# Substitutions in a minibinder against a HEPN domain protein

Target sequence: MMREKAFLMLKRAKRWLSPAEVELKKGHFDNVIYLCQMCVETAAKAVFTALGIDYPKEHDVSMVFRQLSQRDDLPLWFRKNVFTISATIKSLAEIRGDAAYGYERGLSPVYFKGKALDSIKAVASILNDCEKLLREIFK

Starting binder sequence: SEEEEFEEKEKAVLRKYFALVNKEYGGDWTEEEIEEMAEEFFENAPSKYKGMSVEEIKKKFGV

Predicted starting complex, target first:
Amino acid sequence: MMREKAFLMLKRAKRWLSPAEVELKKGHFDNVIYLCQMCVETAAKAVFTALGIDYPKEHDVSMVFRQLSQRDDLPLWFRKNVFTISATIKSLAEIRGDAAYGYERGLSPVYFKGKALDSIKAVASILNDCEKLLREIFK
Amino acid sequence: SEEEEFEEKEKAVLRKYFALVNKEYGGDWTEEEIEEMAEEFFENAPSKYKGMSVEEIKKKFGV
């Protein structure tokens, strides 16, 4: 139940990364950021679901995620990564607004290129960490 | 209503987009998964898409 739901959510999170990679190749860097944000948000919520943690229905769940560093029932390798992952969650939630509404500021997709490249890499690593964690939790 | 009709057309464009991504990426998404992605993307779409015509959305996503 929690196991099945959490893995299904993680599978859904992974699906966002594919269109992000397609958009990167096409130079649609604002779309990359938007899709990466959806990916990392869903991955974080999969972890919360696996642990029975309630979370706000918001894009930025970084504050809840940071609390995982204090969970003694989680492996040390994951707890060491919590603050880095939380920073990515927060950063993408904040930049999502700029990526979505950049027309109001005259921002072109090229403005987001550097962040888009970094985000795909960070999110791919986060997906691997979350999957490894879920497999350890539900052995 | 006119709003519901526009939303249906917009979601149809997104379903086509995600189907093309699935094919291009070599994915194995089912039709139900593609529909879920289109629905979720639409629900979280920036408000600026609500002001765009269906043709403008098609151009943005290459469909």
């Amino acid at each position: 139940m929690m196991r099945e739901k959490a893995f299904l959510m993680l599978k859904r999170a992974k699906r966002w990364l594919s269109p992000a990679e397609v958009e990167l190749k096409k130079g649609h860097f604002d779309n990359v950021i938007y899709l990466c944000q959806m990916c990392v948000e869903t991955a974080a919520k999969a972890v919360f679901t696996a642990l029975g943690i309630d979370y706000p229905k918001e894009h930025d769940v970084s504050m809840v995620f940071r609390q995982l560093s204090q969970r003694d029932d989680l492996p040390l390798w994951f707890r060491k990564n919590v603050f880095t992952i939380s920073a990515t969650i927060k950063s993408l939630a904040e930049i999502r607004g700029d990526a979505a509404y950049g027309y109001e500021r005259g921002l072109s997709p090229v403005y987001f290129k550097g962040k888009a490249l970094d985000s795909i890499k960070a999110v791919a690593s986060i997906l691997n960490d979350c999957e490894k964690l879920l497999r350890e939790i539900f052995k | 209503s006119e709003e519901e009709e526009f939303e249906e057309k917009e979601k149809a464009v997104l379903r086509k987009y995600f189907a093309l991504v699935n094919k291009e990426y070599g994915g194995d998404w089912t039709e139900e998964e593609i529909e879920e992605m289109a629905e979720e993307f639409f629900e979280n779409a920036p408000s600026k898409y609500k002001g765009m015509s269906v043709e403008e959305i098609k151009k943005k996503f290459g469909v």

The target is a HEPN domain protein from unclassified Candidatus Bathyarchaeota, and the sequence may be one domain of it. The site is mostly helical. One target stretch runs from basic Lys11, Arg12 and Arg15, through nonpolar Trp16 and Pro19, to acidic Glu21 and Glu23. Beside it, the target's Tyr34, Leu35 and Met38 offer more hydrophobic surface, bordered by Asp30, Arg96 and Ala100. The 63-residue binder meets this site with three helices and their connecting loops.

All structures and outcomes here are computed, and none has been confirmed by experiment. Each variant is made from the working design, the best so far, and compared with it.

## Helix 2 and the surface around the target's Trp16

What does E33P/N44D do to the starting design? It ranks worse. In binder helix 2, Glu33 forms salt bridges with the target's Lys11 and Arg15, while Asn44 lies against target Met38 and His59 and makes backbone hydrogen bonds to Tyr34 and Arg96. The variant cannot be placed reliably. Proline removes a charge and can distort a helix, and aspartate brings a charge near nonpolar surface, so either could be responsible.

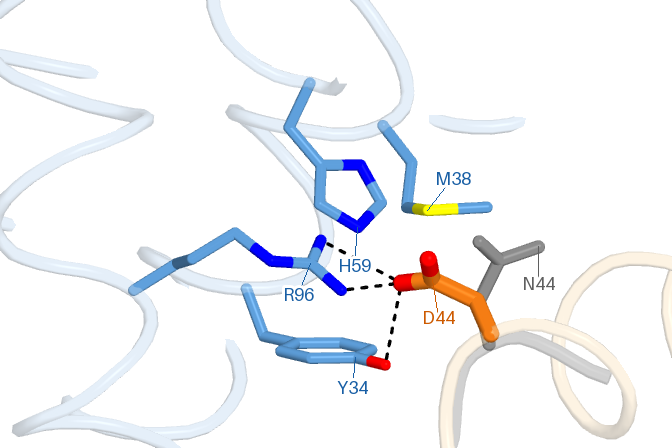
N44D is shown with the old side chain gray, the new one orange, and target Tyr34, Met38, His59 and Arg96 blue. Only one of the repeated predictions is pictured each time, with dashes for its possible hydrogen bonds; the text follows the consensus of the predictions, so the two can differ.

How does W29D/E33L fare? The result is a predicted loss. The binder's Trp29, in the loop before helix 2, covers target Arg15, Ser18 and Pro19. Aspartate has no comparable flat surface, and leucine cannot keep the salt bridges of binder Glu33. Both losses are plausible causes, but the variant's binding mode is too uncertain to separate them.

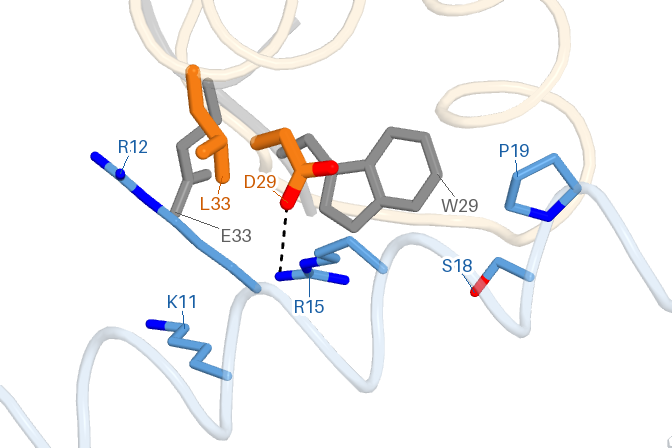
W29D/E33L is shown beside target Lys11, Arg12, Arg15, Ser18 and Pro19.

What follows from F18K in helix 1? The variant ranks far worse. Binder Phe18 rests against the target's Trp16 and Pro19, and with lysine there no dependable complex emerges. Tryptophan and proline rings are good partners for an aromatic side chain. A flexible, charged one probably fits poorly and is costly to remove from water.

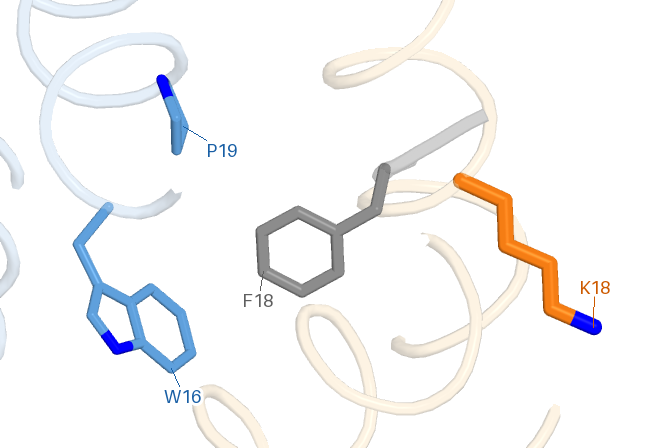
F18K is laid onto the earlier design's pose, beside target Trp16 and Pro19.

How does F41M in helix 2 compare? The ranking is essentially unchanged, so phenylalanine stays. Binder Phe41 touches target Trp16, Tyr34, Leu35 and Met38, and methionine keeps all but Met38. Its long, pliable hydrophobic chain seems to cover enough of the same surface.

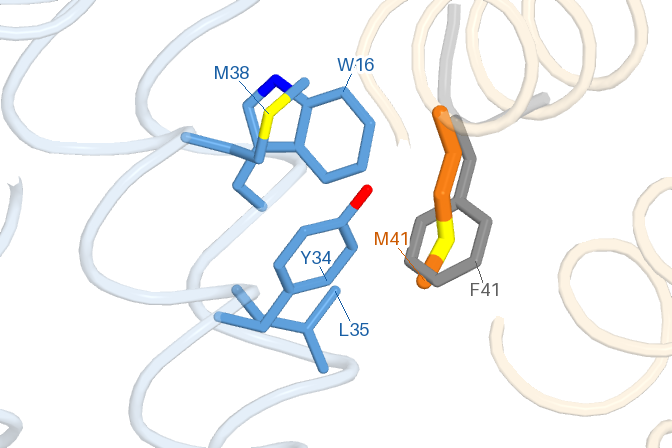
F41M is shown among target Trp16, Tyr34, Leu35 and Met38.

## Helix 1 and the polar borders of the site

What is the effect of Y25N, late in helix 1? There is no appreciable change, and it is not adopted. Binder Tyr25 leans on target Ser18 and hydrogen-bonds to Glu21, whereas asparagine only grazes Ser18 and Val22. The binder's Val21 picks up target Ser18, while its Glu24 leaves target Val22. The tyrosine's contacts appear dispensable in this design.

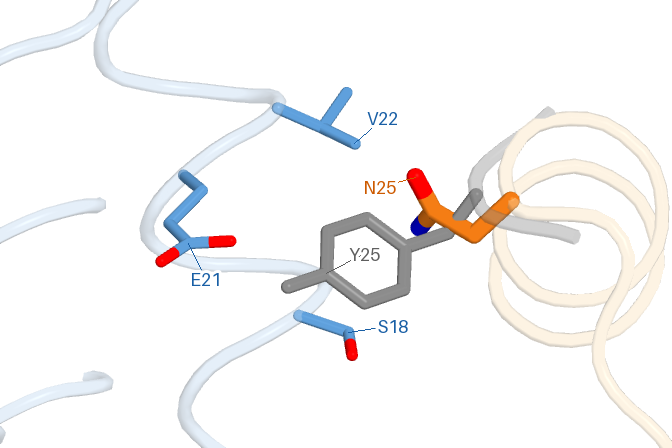
Y25N is shown near target Ser18, Glu21 and Val22.

Where does Y17Q/Y25R place? It ranks worse. In helix 1, binder Tyr17 both lies against and hydrogen-bonds to target Glu23, and binder Tyr25 reaches target Ser18 and Glu21. The variant gives no trustworthy contacts to compare. Since position 25 tolerates asparagine, suspicion falls on Y17Q, although arginine could bring problems of its own.

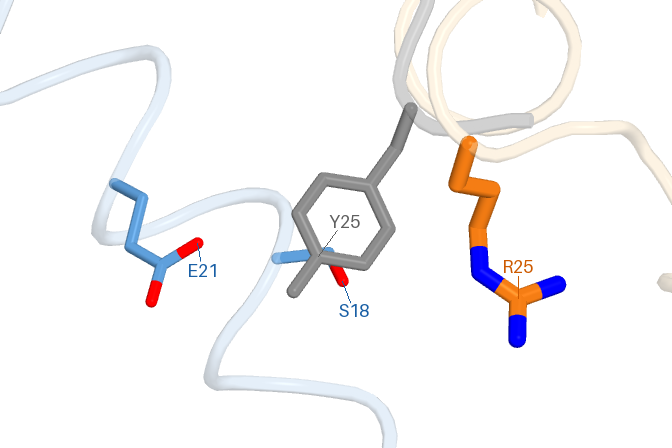
Y25R is shown near target Ser18 and Glu21.

What happens with E40D/P46D? The ranking holds about level, and the working design stays. In helix 2, Asp40 preserves the glutamate's salt bridge to target Arg12 and its contact with Trp16. In the following loop, Asp46 trades proline's packing against target Tyr34, Ala100 and Tyr101 for a hydrogen bond to His59 and a salt bridge to Arg96. Binder Glu24 also pairs with target Lys26, and binder Lys60 bonds to target Asn31 and the Ala99 backbone. The polar gains may simply offset the lost packing.

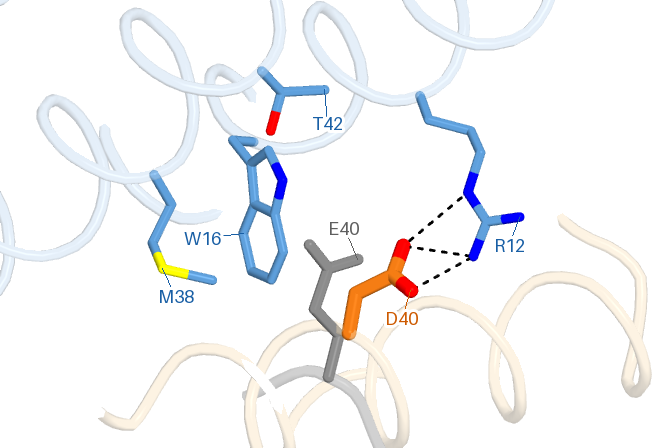
E40D is shown with target Arg12, Trp16, Met38 and Thr42.

What does Y17K do on its own? It brings a large predicted loss, with no reliable placement on the target. Lysine might look like a natural partner for target Glu23, but binder Tyr17 supplies ring packing as well as a hydrogen bond. An opposite charge apparently cannot replace that combination.

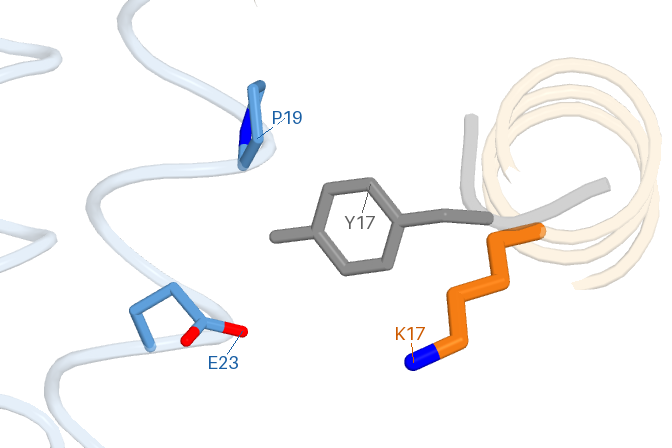
Y17K is laid onto the earlier design's pose, beside target Pro19 and Glu23.

## The surface from the target's Tyr34 to its basic patch

How does N44F/K60H turn out? It ranks far better and becomes the working design. Binder Phe44 keeps the backbone hydrogen bond to target Tyr34, loses the one to Arg96, and now packs against both residues as well as Met38 and His59. In helix 3, His60 gives up lysine's salt bridge to target Asp30 and settles against His28. An aromatic ring at binder position 44 plausibly buries more surface than asparagine, but neither substitution is tested alone.

Contacts shift elsewhere too. The binder's Tyr17, Val21 and Asp28 gain the target's Val22, Ser18 and Lys11, respectively, while its Glu24, Glu33 and Glu36 lose the target's Val22, Lys11 and Arg15.

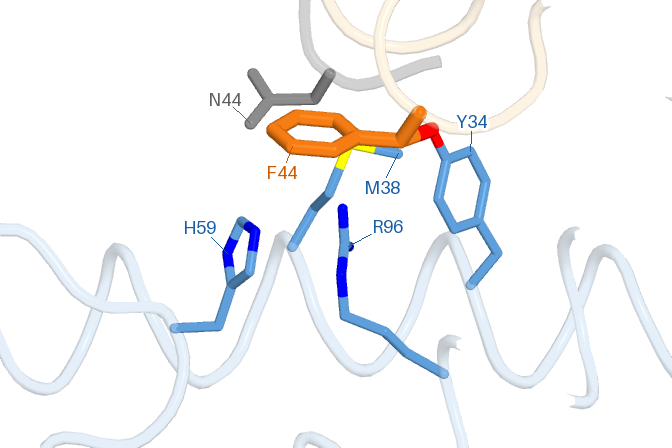
N44F is shown among target Tyr34, Met38, His59 and Arg96.

What does Y25L/E40D do in this background? The predicted loss is large. Binder Tyr25 now lies against target Ser18 and Val22, and leucine retains only Ser18. Binder Asp40 still touches target Trp16 but loses the salt bridge to Arg12. The binder's Asp28 also parts from target Lys11, though its Phe41 gains target Trp16. Weaker pairing with the basic patch may contribute. Still, E40D kept its salt bridge in an earlier, neutral variant, so any cost seems to depend on context, and Y25L may share the blame.

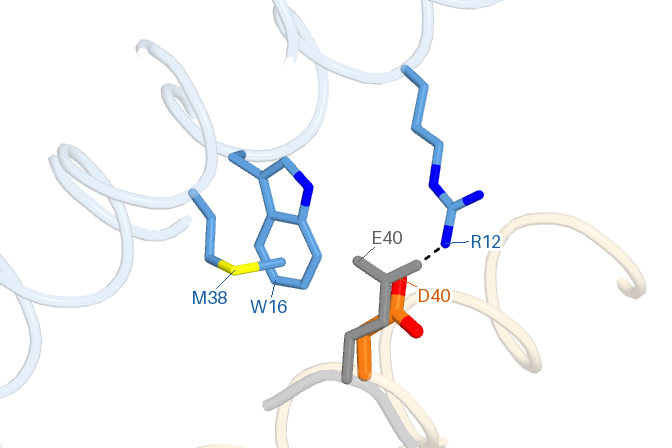
E40D is shown with target Arg12, Trp16 and Met38.

What comes of M37E, in the middle of helix 2? This variant ranks far worse. Binder Met37 nestles against target Arg15 and Trp16, and the glutamate version finds no convincing position. Despite the nearby arginines, this spot seems to need nonpolar bulk against the tryptophan ring and the hydrocarbon part of Arg15.

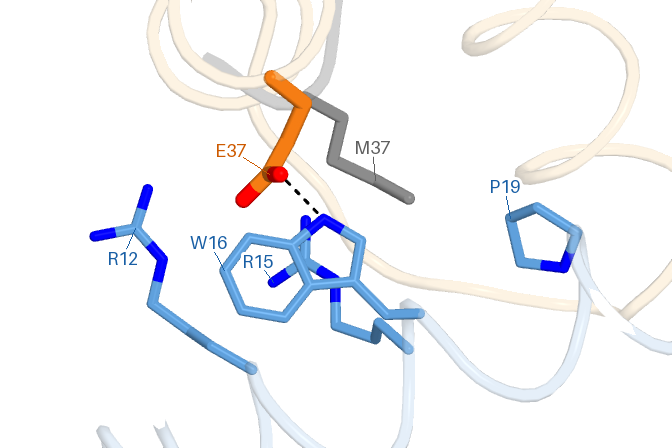
M37E is shown beside target Arg12, Arg15, Trp16 and Pro19.

How does D28E/F41Y compare? It too is a large predicted loss. Lengthening the binder's loop residue Asp28 removes its salt bridge to target Lys11 and leaves no stable contact, although binder Glu33 and Glu36 regain target Lys11 and Arg15. Binder Tyr41 keeps target Tyr34 and Leu35 but exchanges Asn31 for Trp16, and binder Tyr49 loses its hydrogen bond to that asparagine. The added hydroxyl may be awkward in a tightly packed spot, but its effect cannot be separated from that of D28E.

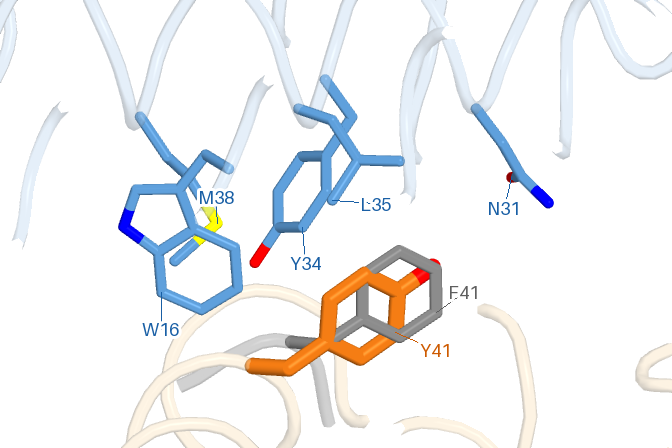
F41Y is shown among target Trp16, Asn31, Tyr34, Leu35 and Met38.

## The end of helix 2 and the loop beyond it

What is the result of F44H/S47R? It ranks worse. Binder His44 keeps its packing and backbone hydrogen bond with target Tyr34 but loses Met38, His59 and Arg96. In the binder loop, Ser47 hydrogen-bonds to target Tyr103 through both backbone and side chain, whereas arginine merely rests against it. Binder Lys48 also loses its bond to target Asn31. The smaller, more polar ring and the loosened loop are both possible causes.

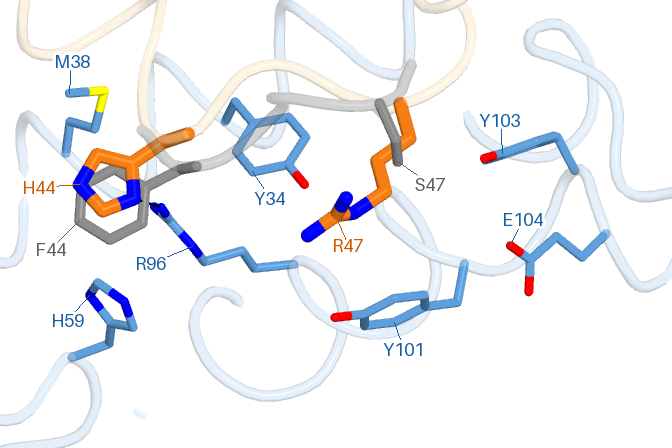
F44H/S47R is shown with target Tyr34, Met38, His59, Arg96 and Tyr103.

And what of S47N? It gives a predicted gain and joins the working design. Binder Asn47 keeps the backbone hydrogen bond to target Tyr103 and drops serine's side-chain bond, so the contacts do not explain the improvement. Asparagine often suits turns and might favor the loop's bound shape.

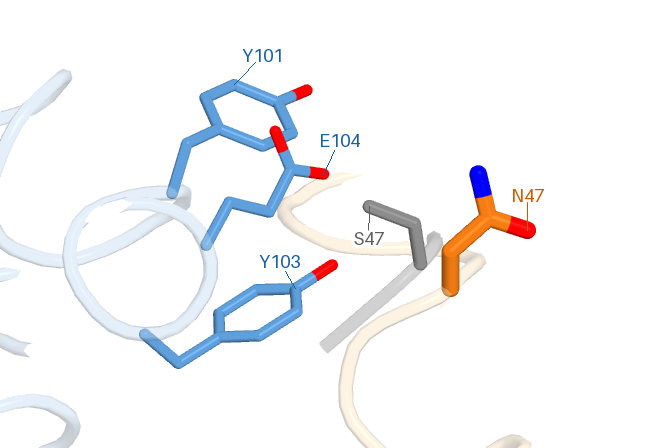
S47N is shown near target Tyr101, Tyr103 and Glu104.

How does F41L fare? It ranks far worse. Binder Phe41 spans target Asn31, Tyr34 and Leu35, while leucine reaches only Tyr34. Methionine was tolerated in the starting design and kept target Leu35, which suggests that reach and shape matter here beyond hydrophobicity alone.

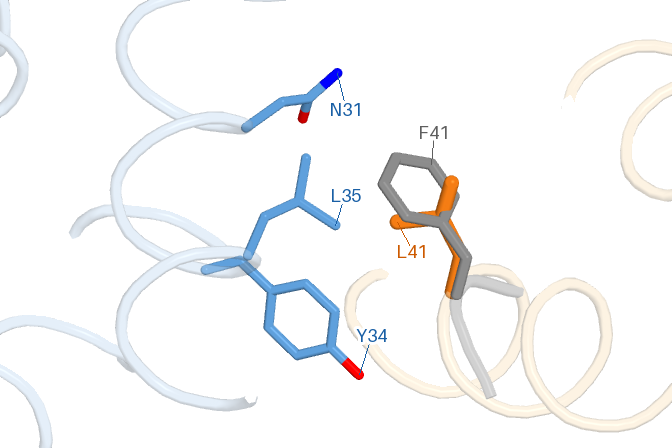
F41L is shown beside target Asn31, Tyr34 and Leu35.

What does Y17L/K48R bring? A large loss is predicted, and the variant's placement is uncertain. Binder Tyr17 contacts target Val22 and donates a hydrogen bond to Glu23, which leucine cannot do. Binder Lys48 pairs with target Asp30, hydrogen-bonds to Asn31, and holds Tyr103 through packing and a backbone bond. Arginine preserves the charge, so Y17L is the likelier cause given the Y17K result, though it is not isolated.

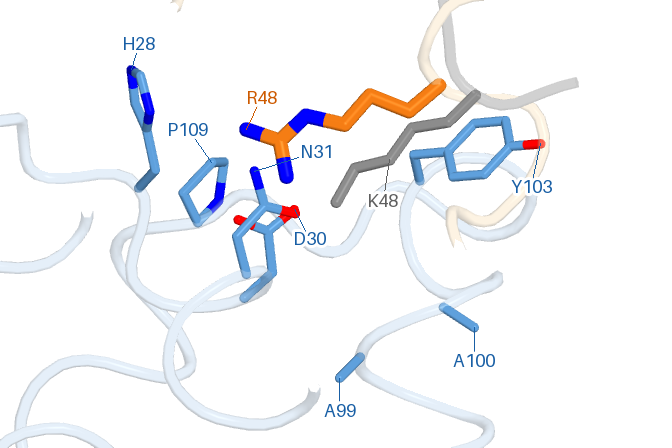
K48R is laid onto the earlier design's pose, near target Asp30, Asn31, Ala99, Ala100 and Tyr103.

What about the combination F41L/K48R? It ranks far worse. Binder Arg48 keeps the bonds to target Asp30, Asn31 and Tyr103, shifts its packing to Tyr34, and adds hydrogen bonds to the Ala99 and Ala100 backbones. Binder Leu41 touches target Trp16 and Tyr34 but misses Asn31 and Leu35. Elsewhere, the binder's Phe44 and His60 gain contacts, while its Tyr17, Asp28 and Tyr49 lose some. F41L alone already gives a large loss, so arginine need not be harmful, but its extra bonds do not rescue the design.

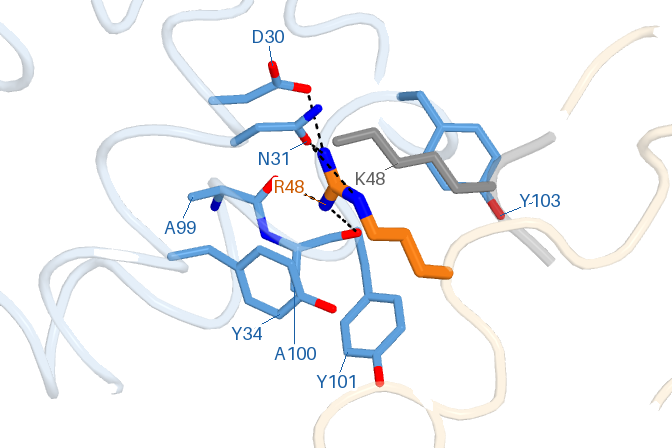
K48R is shown with target Asp30, Asn31, Tyr34, Ala99, Ala100 and Tyr103.

Where does K48S/F61N fall? The outcome is a large predicted loss, without a credible bound arrangement. Serine lacks the length and charge that let binder Lys48 reach target Asp30 and Asn31. Binder Phe61, in helix 3, only brushes target Glu23, Lys26 and Asn31, but it might support the binder's own fold, so either substitution could matter.

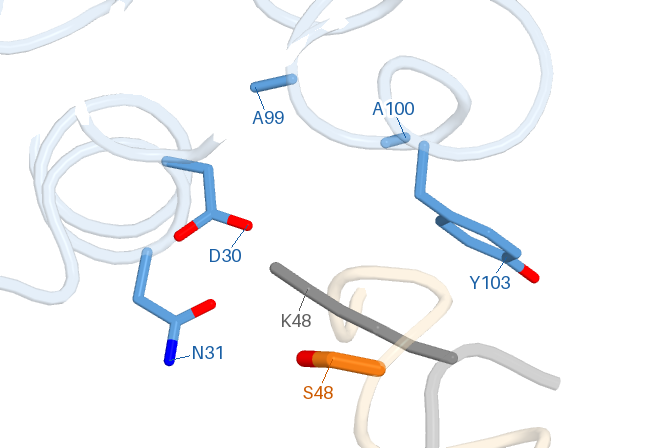
K48S is shown near target Asp30, Asn31, Ala99, Ala100 and Tyr103.

## The whole interface

The best design carries N44F/S47N/K60H. It ranks far better than the start, and its interface is predicted with confidence. In this model, binder Phe44 lies against target Tyr34, Arg96, Ala99 and Ala100, with a backbone hydrogen bond to Tyr101.

Final binder sequence: SEEEEFEEKEKAVLRKYFALVNKEYGGDWTEEEIEEMAEEFFEFAPNKYKGMSVEEIKKHFGV

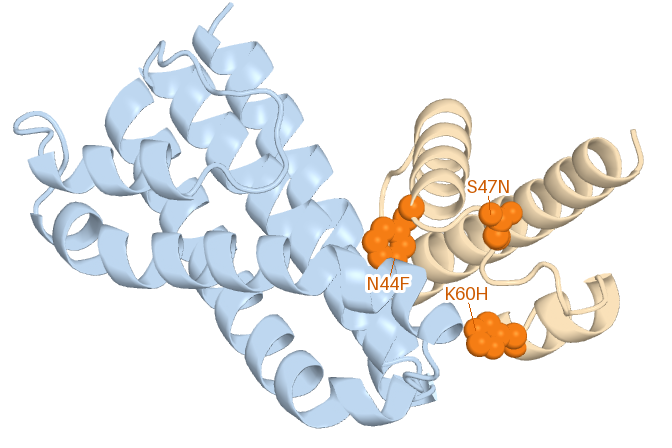
The final complex is shown with the target pale blue, the binder pale orange, and side chains that differ from the start as orange spheres.

The predictions favor a binder with a well-fitted nonpolar center: Phe18 and Met37 around the target's Trp16, and at position 41 a side chain that reaches target Leu35 as well as Tyr34, such as phenylalanine or possibly methionine. They also favor binder Tyr17, which offers a ring to target Val22 and a hydroxyl to Glu23. Binder Phe44 and His60 are favored as a pair.

Around that center, the preferred design has acidic residues at 28, 33, 36 and 40 facing the target's Lys11, Arg12 and Arg15. It has asparagine at 47 beside target Tyr103, and a long, positive side chain at 48 toward target Asp30 and Asn31. The predictions argue against lysine at binder position 17 or 18, glutamate at 37 and leucine at 41. On this target, a nearby opposite charge appears to be a poor reason to give up good packing.